# Substitutions in a minibinder against a pyridoxamine 5'-phosphate oxidase family protein

The target is a pyridoxamine 5'-phosphate oxidase family protein from Candidatus Binatus sp.

Target sequence: MEAAQKDRVAAMLAEVQVAILVTQGDQWPTATMQAFAETPEFDLLFIMNDTTEKFQNLLKHPHVTVFLDAREKGKVETFEISRLLIQGVAIEVERESAEWDAMKAVFLKKSPFEAPFFKFPTLRMMRVRPKRLSYAGADRVAFKVEF

Starting binder: SEEEERNAIAGKELKALAKELRAVALGPEDDQAKARELLQQMKTILEATSGFFLDIYIDLTAIIGETKNEKIAELIFNFLFDNQSHLFGLSS

Predicted starting complex, target first:
Amino acid sequence: MEAAQKDRVAAMLAEVQVAILVTQGDQWPTATMQAFAETPEFDLLFIMNDTTEKFQNLLKHPHVTVFLDAREKGKVETFEISRLLIQGVAIEVERESAEWDAMKAVFLKKSPFEAPFFKFPTLRMMRVRPKRLSYAGADRVAFKVEF
Amino acid sequence: SEEEERNAIAGKELKALAKELRAVALGPEDDQAKARELLQQMKTILEATSGFFLDIYIDLTAIIGETKNEKIAELIFNFLFDNQSHLFGLSS
Repeated sequence: MEAAQKDRVAAMLAEVQVAILVTQGDQWPTATMQAFAETPEFDLLFIMNDTTEKFQNLLKHPHVTVFLDAREKGKVETFEISRLLIQGVAIEVERESAEWDAMKAVFLKKSPFEAPFFKFPTLRMMRVRPKRLSYAGADRVAFKVEF
Repeated sequence: SEEEERNAIAGKELKALAKELRAVALGPEDDQAKARELLQQMKTILEATSGFFLDIYIDLTAIIGETKNEKIAELIFNFLFDNQSHLFGLSS
């Protein structure tokens, strides 16, 4: 990934607070709109309760699609909207680990509103490592990246 | 429209129930039965409407952060994830 491409992806991830996480169910995919946080490596962090269908799906099928767009800052009528599609593999962040503490800090810096959820032992965090990325900017710049 | 009016009524009812739940959660007694009853009433309203109630999600999350009653906080936490599609958007 070239420096200009990294800058565009990083800027869009920083600008957008909510993403659509798509997980593989046994019959239907499950799509949820939820808060996320990014790392400098473009890993995506998601939190969820361990009883949810999306968490149970991830235990069986760790490949996910993540979609996000900046429609609130774009011109919808002319489809001048930046958007990002990320396909990756979800790996659980182990509770009570150094990684958990570090990733919690990253998540809460972006989404401080959800801090109360971290008191519950059933809360899980998934770290999505990107494999493929498709970017399309409101200015018509577009590219694809394989990791 | 009738749907918009129904959703506005539901929103007001949900706000009132959330206010009662806050009083129970922050109160001195460990009244889990009342908390469950209020959450069940909220669930019934959510299931009867097509509305989107993000402000209720915000209110309930705040209660979790404010209360010292861990059992009631857990009830609310589970409720939020069980009813995410009605509060926050697409979910399962």

Every structure and binding outcome here comes from computation, not experiment.

## 1. p.Gln84Met

Does p.Gln84Met at least match the starting binder? No, its predicted binding falls short. Gln84, on the binder's fourth helix, hydrogen-bonds to target Lys54. Methionine lacks the amide and finds no steady partner, suggesting that this spot needs a polar group.

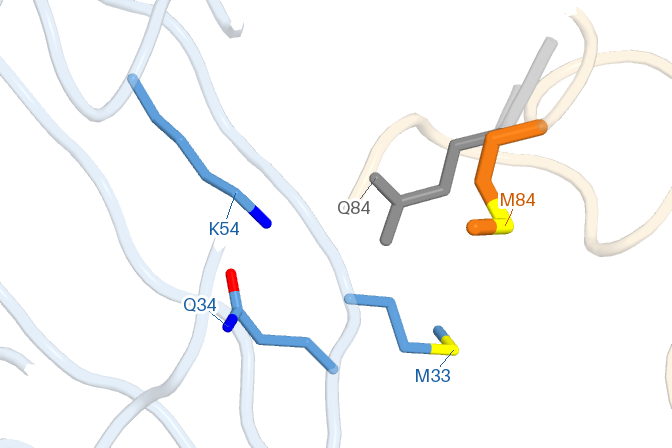
The p.Gln84Met substitution near target Met33, Gln34 and Lys54, with the old side chain gray, the new one orange and target residues blue. Only one of the repeated predictions is pictured each time, with dashes for its possible hydrogen bonds; the text follows the consensus of the predictions, so the two can differ.

## 2. p.Ser91Ala/p.Ser92Asp

Would you keep p.Ser91Ala/p.Ser92Asp? Drop it, since modelled binding suffers. In the binder's tail, position 91 only grazes the target either way, but Asp92 gives up serine's hydrogen bond to target Thr30. Binder Asn78 also loses its bond to target Asn49. Neither substitution can be blamed individually.

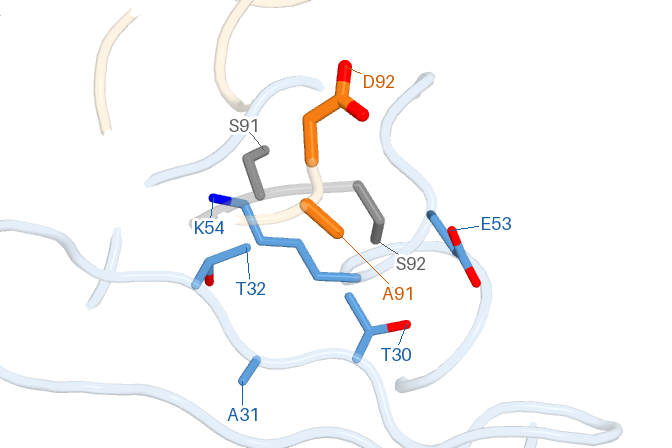
The p.Ser91Ala/p.Ser92Asp pair beside target Thr30, Thr32 and Lys54.

## 3. p.Ile64Val

Does p.Ile64Val compromise binding? No, the prediction is about the same. On the binder's third helix, the shorter valine loses target Phe117 but retains Pro116, Phe120 and a backbone hydrogen bond to Lys119. Isoleucine's extra carbon seems dispensable, though the incumbent, the best design so far, stays unchanged.

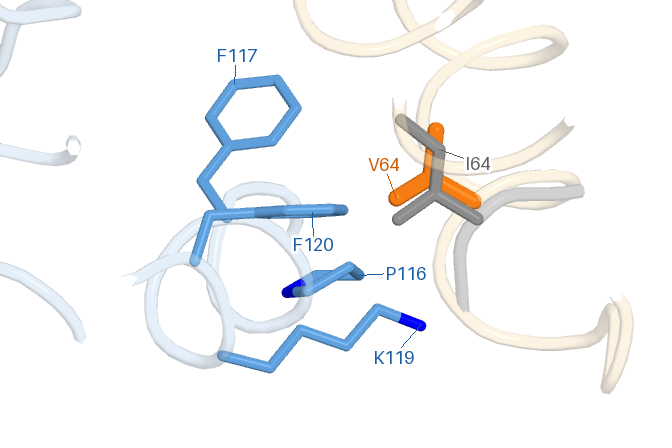
The p.Ile64Val substitution among target Pro116, Phe117, Lys119 and Phe120.

## 4. p.Phe81Leu

Can p.Phe81Leu equal the incumbent? No, it is predicted to fall far short, with no reliable placement on the target. Phe81, on the fourth helix, nestles against target Met48, Asn49, Thr52 and Phe117. Leucine is also hydrophobic, but probably cannot fill the space of a broad, flat ring.

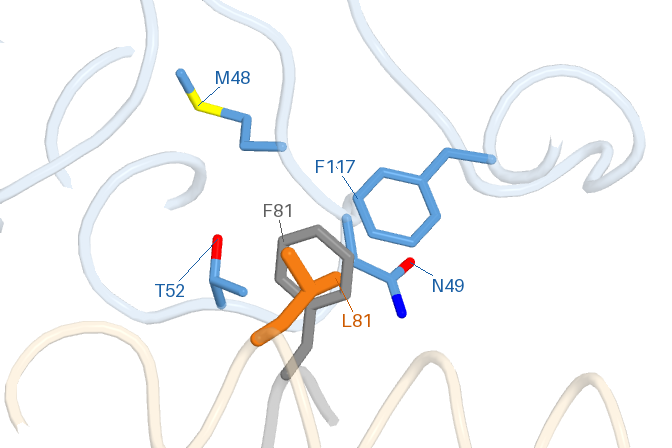
The p.Phe81Leu substitution with target Met48, Asn49, Thr52 and Phe117.

## 5. p.Phe53Tyr/p.Leu90Pro

Is p.Phe53Tyr/p.Leu90Pro worth keeping? Yes, predicted binding improves, and this becomes the incumbent. Loop position 53 has no steady target contact before or after, while proline removes Leu90's backbone hydrogen bond to target Met33. Binder Tyr57 gains packing against target Glu114, and binder Ala73 loses target Phe120. These contacts don't explain the gain, and neither substitution is tested alone.

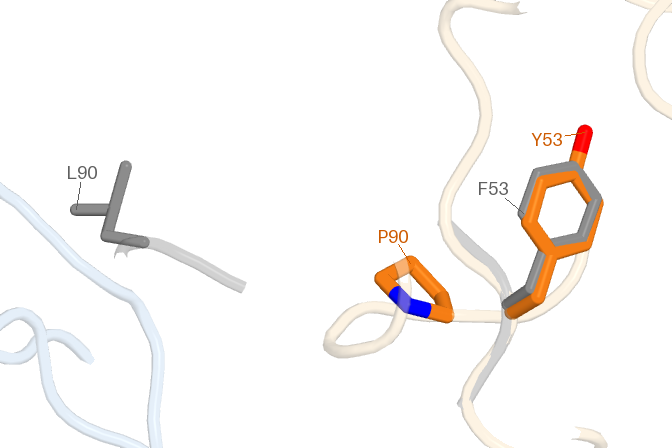
The p.Phe53Tyr/p.Leu90Pro pair, with the old binder laid onto the new pose and no target residue close enough to draw.

## 6. p.Glu70Gln/p.Phe77Leu

Does p.Glu70Gln/p.Phe77Leu weaken binding? Yes, according to the model. Both sit on the fourth helix, where position 70 only brushes the target. Phe77 reaches target Asn49, Phe117, Phe120 and Leu123, and leucine loses Leu123. A new hydrogen bond from binder Ser85 to the backbone of target Met33 apparently cannot compensate.

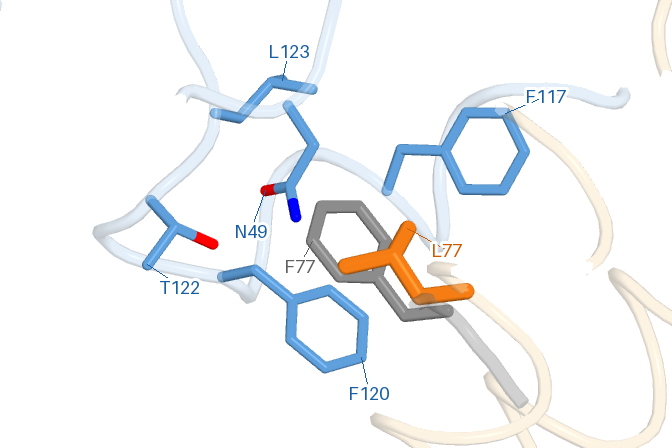
The p.Phe77Leu substitution with target Asn49, Phe117, Phe120 and Leu123.

## 7. p.Thr61Arg/p.Phe81Arg

Does p.Thr61Arg/p.Phe81Arg clear the incumbent's bar? No, it fares far worse in the prediction and yields no trustworthy complex. Thr61, on the third helix, lies against target Pro116 and Phe117, while Phe81 now also reaches target Ile47 and Leu123. Either arginine could be costly, since each brings charge to a largely nonpolar surface.

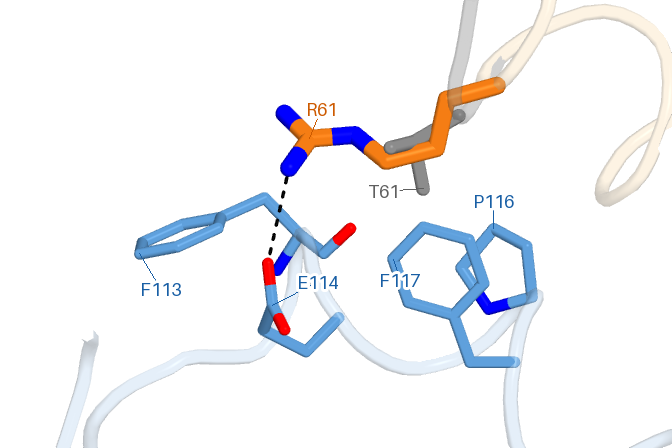
The p.Thr61Arg substitution beside target Phe113, Glu114, Pro116 and Phe117.

## 8. p.Phe77Val/p.Ser85Tyr

Should p.Phe77Val/p.Ser85Tyr stay or go? It goes: expected binding drops sharply, and the pose becomes uncertain. Valine probably leaves a gap beside target Phe117 and Phe120. Further along the helix, tyrosine may crowd target Ala31 to Met33, which the small Ser85 only skims. The effects can't be separated.

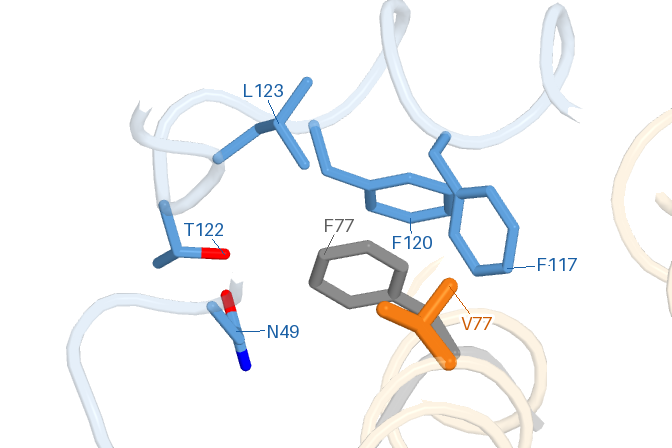
The p.Phe77Val substitution near target Asn49, Phe117, Phe120 and Leu123.

## 9. p.Phe77Leu

Does p.Phe77Leu hurt on its own? Yes, computed binding weakens. Leucine holds on to target Phe117 and Phe120 but loses Asn49 and Leu123, suggesting that the ring is needed to span this patch. This substitution could therefore account for the decline in mutant 6.

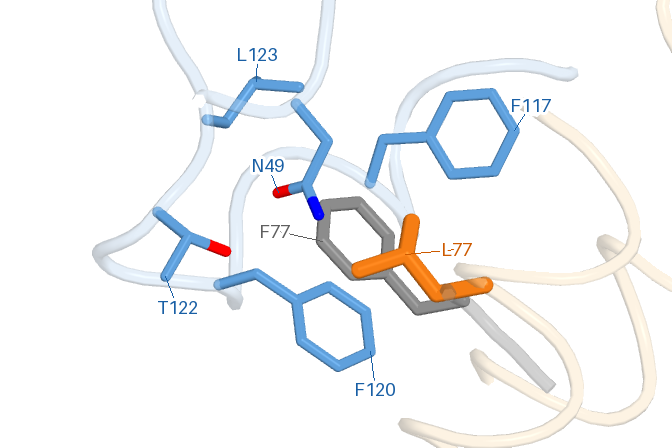
The p.Phe77Leu substitution amid target Asn49, Phe117, Phe120 and Leu123.

## 10. p.Phe81Ile/p.Ser85Ile

Is p.Phe81Ile/p.Ser85Ile as good as the incumbent? No, it is predicted to be far worse, with no dependable binding mode. Isoleucine removes the ring lying against target Ile47, Met48 and Phe117, and adds bulk at 85, near target Thr32. Losing the ring may be enough, given mutant 4.

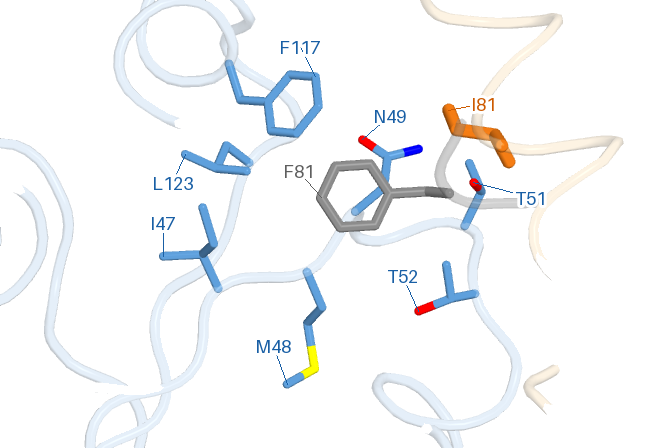
The p.Phe81Ile substitution with target Ile47, Met48, Asn49, Thr52 and Phe117.

## 11. p.Phe77Ile

Would you hold on to p.Phe77Ile? No, predicted binding suffers badly, and the model cannot settle on a placement. Leucine, the same size, costs less here. Isoleucine branches next to the backbone, which may suit both the helix and the space between target Phe117 and Phe120 poorly.

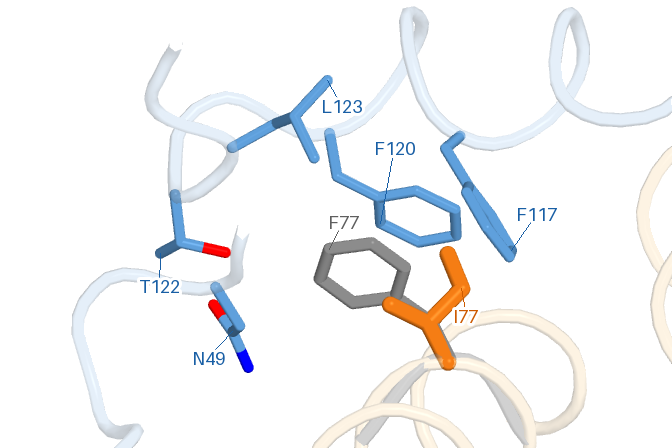
The p.Phe77Ile mutant laid onto the earlier pose, near target Phe117, Phe120 and Leu123.

## 12. p.Gly65Phe

Does p.Gly65Phe compromise binding? Yes, severely in the prediction, leaving no credible pose. Gly65, on the third helix, makes glancing contact with target Pro116. Having no side chain may let the helix approach closely, whereas a ring would likely collide.

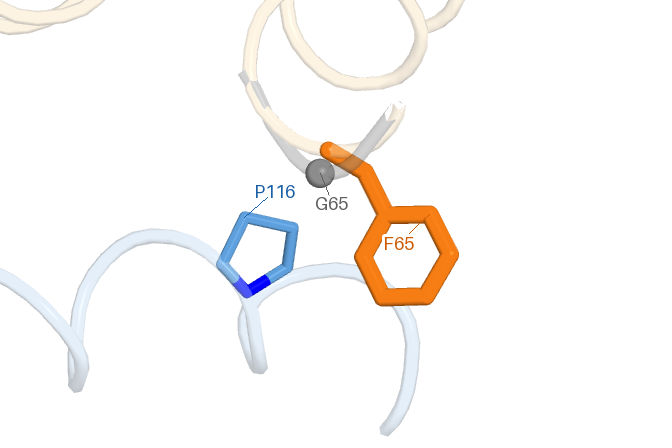
The p.Gly65Phe substitution beside target Pro116.

## 13. p.Ala73Ser/p.Phe77Glu

Does p.Ala73Ser/p.Phe77Glu measure up? No, modelled binding is far poorer and the complex is unresolved. Ala73, on the fourth helix, lightly touches target Lys119 and Phe120. Glutamate at 77 is the likelier culprit, replacing a ring with a charge among hydrophobic target residues, though it isn't tested alone.

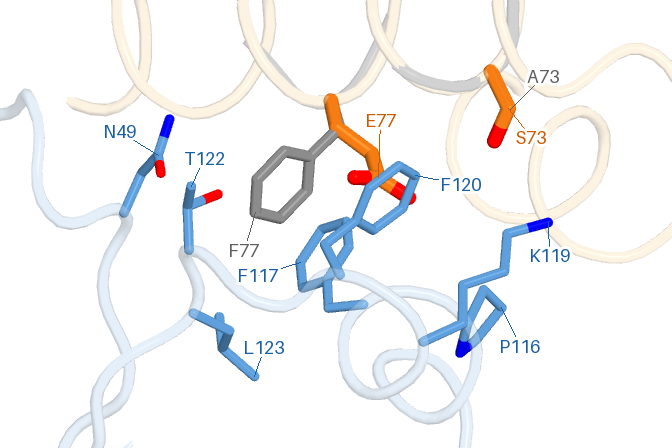
The p.Ala73Ser/p.Phe77Glu mutant laid onto the earlier pose, near target Phe117, Lys119 and Phe120.

## 14. p.Gln84Glu

Would you keep p.Gln84Glu or drop it? Keep it: predicted binding improves, making this the incumbent. Glutamine's hydrogen bond to target Lys54 becomes a salt bridge. Glutamate has nearly the same shape, so charge attraction is the likely benefit, consistent with nonpolar methionine doing worse.

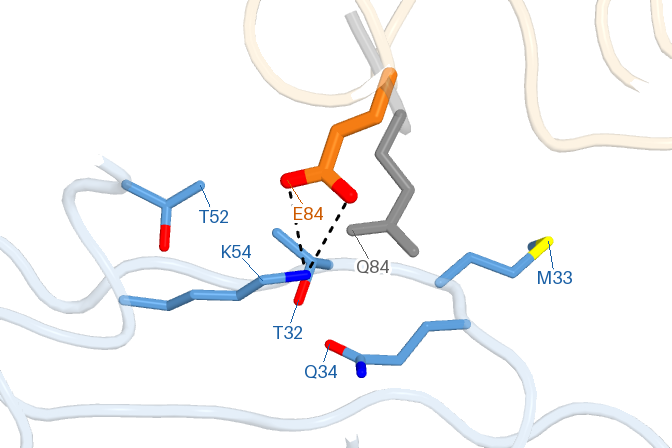
The p.Gln84Glu substitution with target Thr32, Met33 and Lys54.

## 15. p.Ala73Ser/p.Glu74Pro

Does p.Ala73Ser/p.Glu74Pro cost any binding? Yes, the model says it does. Both positions go from grazing target Phe120 to resting against it, but binder Ile64 loses target Phe117. Proline, lacking a backbone amide hydrogen, may distort the fourth helix, though serine could also contribute.

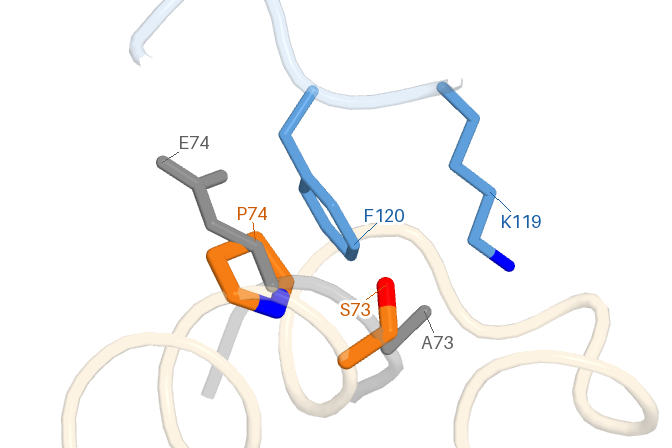
The p.Ala73Ser/p.Glu74Pro pair beside target Lys119 and Phe120.

## 16. p.Glu74Ile

Can p.Glu74Ile match the incumbent? No, its expected binding is weaker. Isoleucine makes firmer contact with target Phe120 than glutamate does, yet binder Phe81 loses target Leu123 and binder Phe88 loses target Ala35. The local gain may shift the binder out of a better overall fit.

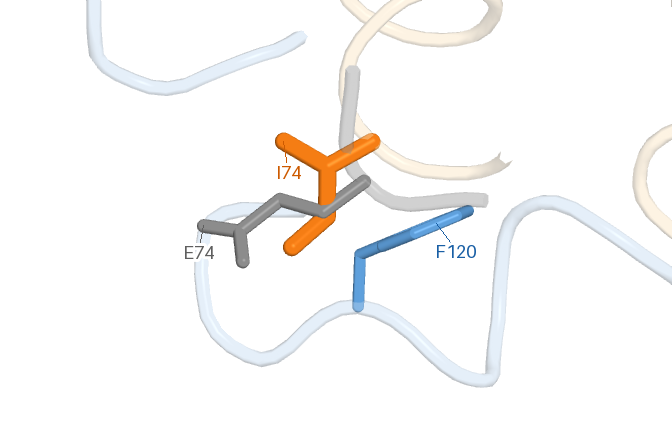
The p.Glu74Ile substitution next to target Phe120.

## 17. p.Thr61Ile

Should p.Thr61Ile be kept? Yes, computed binding improves, and it becomes the incumbent. Threonine touches target Pro116 and Phe117, and isoleucine extends that reach to Phe113 and Glu114. Swapping a hydroxyl for an ethyl group preserves the branching and probably fills this largely nonpolar patch better.

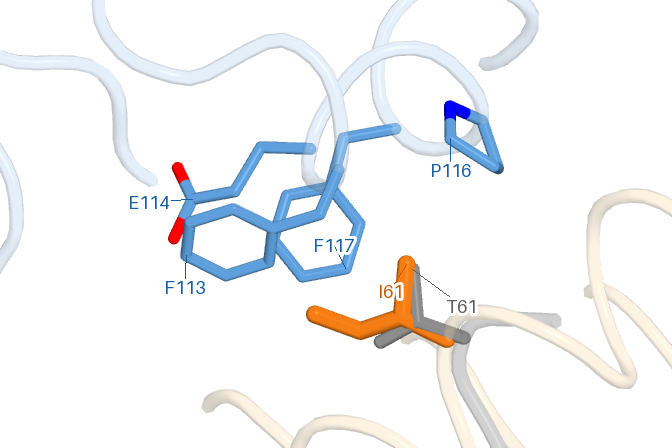
The p.Thr61Ile substitution against target Phe113, Glu114, Pro116 and Phe117.

## What the predictions favor

The best design is p.Phe53Tyr/p.Thr61Ile/p.Gln84Glu/p.Leu90Pro, with a confidently modelled interface and far better predicted binding than the start.

Final binder: SEEEERNAIAGKELKALAKELRAVALGPEDDQAKARELLQQMKTILEATSGFYLDIYIDLIAIIGETKNEKIAELIFNFLFDNESHLFGPSS

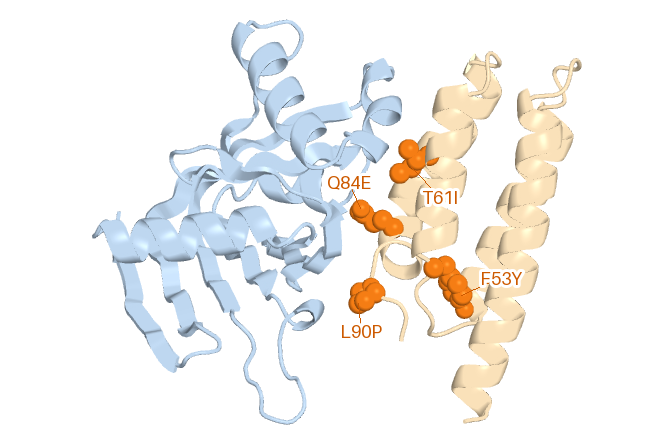
The final complex, with the target pale blue, the binder pale orange and side chains that differ from the start as orange spheres.

The predictions favor hydrophobic cover for target Phe113, Pro116, Phe117 and Phe120. The binder's third helix supplies it through Ile58, Ile61, isoleucine or valine at 64, and Tyr57, which also hydrogen-bonds to target Glu114. On the fourth helix, phenylalanine is preferred at both 77 and 81, bridging target Phe117 to Asn49 and Leu123.

Around that core, the models favor a negative charge at binder position 84, facing target Lys54. Binder Asn78 hydrogen-bonds to target Asn49, while binder Phe88 and Pro90 lie against target Met33. Tyr53 and Pro90 are supported only as a pair.

The predictions argue against smaller or charged side chains at 77 and 81, a bulky ring at 65, methionine at 84, and extra contact with target Phe120 from position 74 that comes at the expense of the wider fit.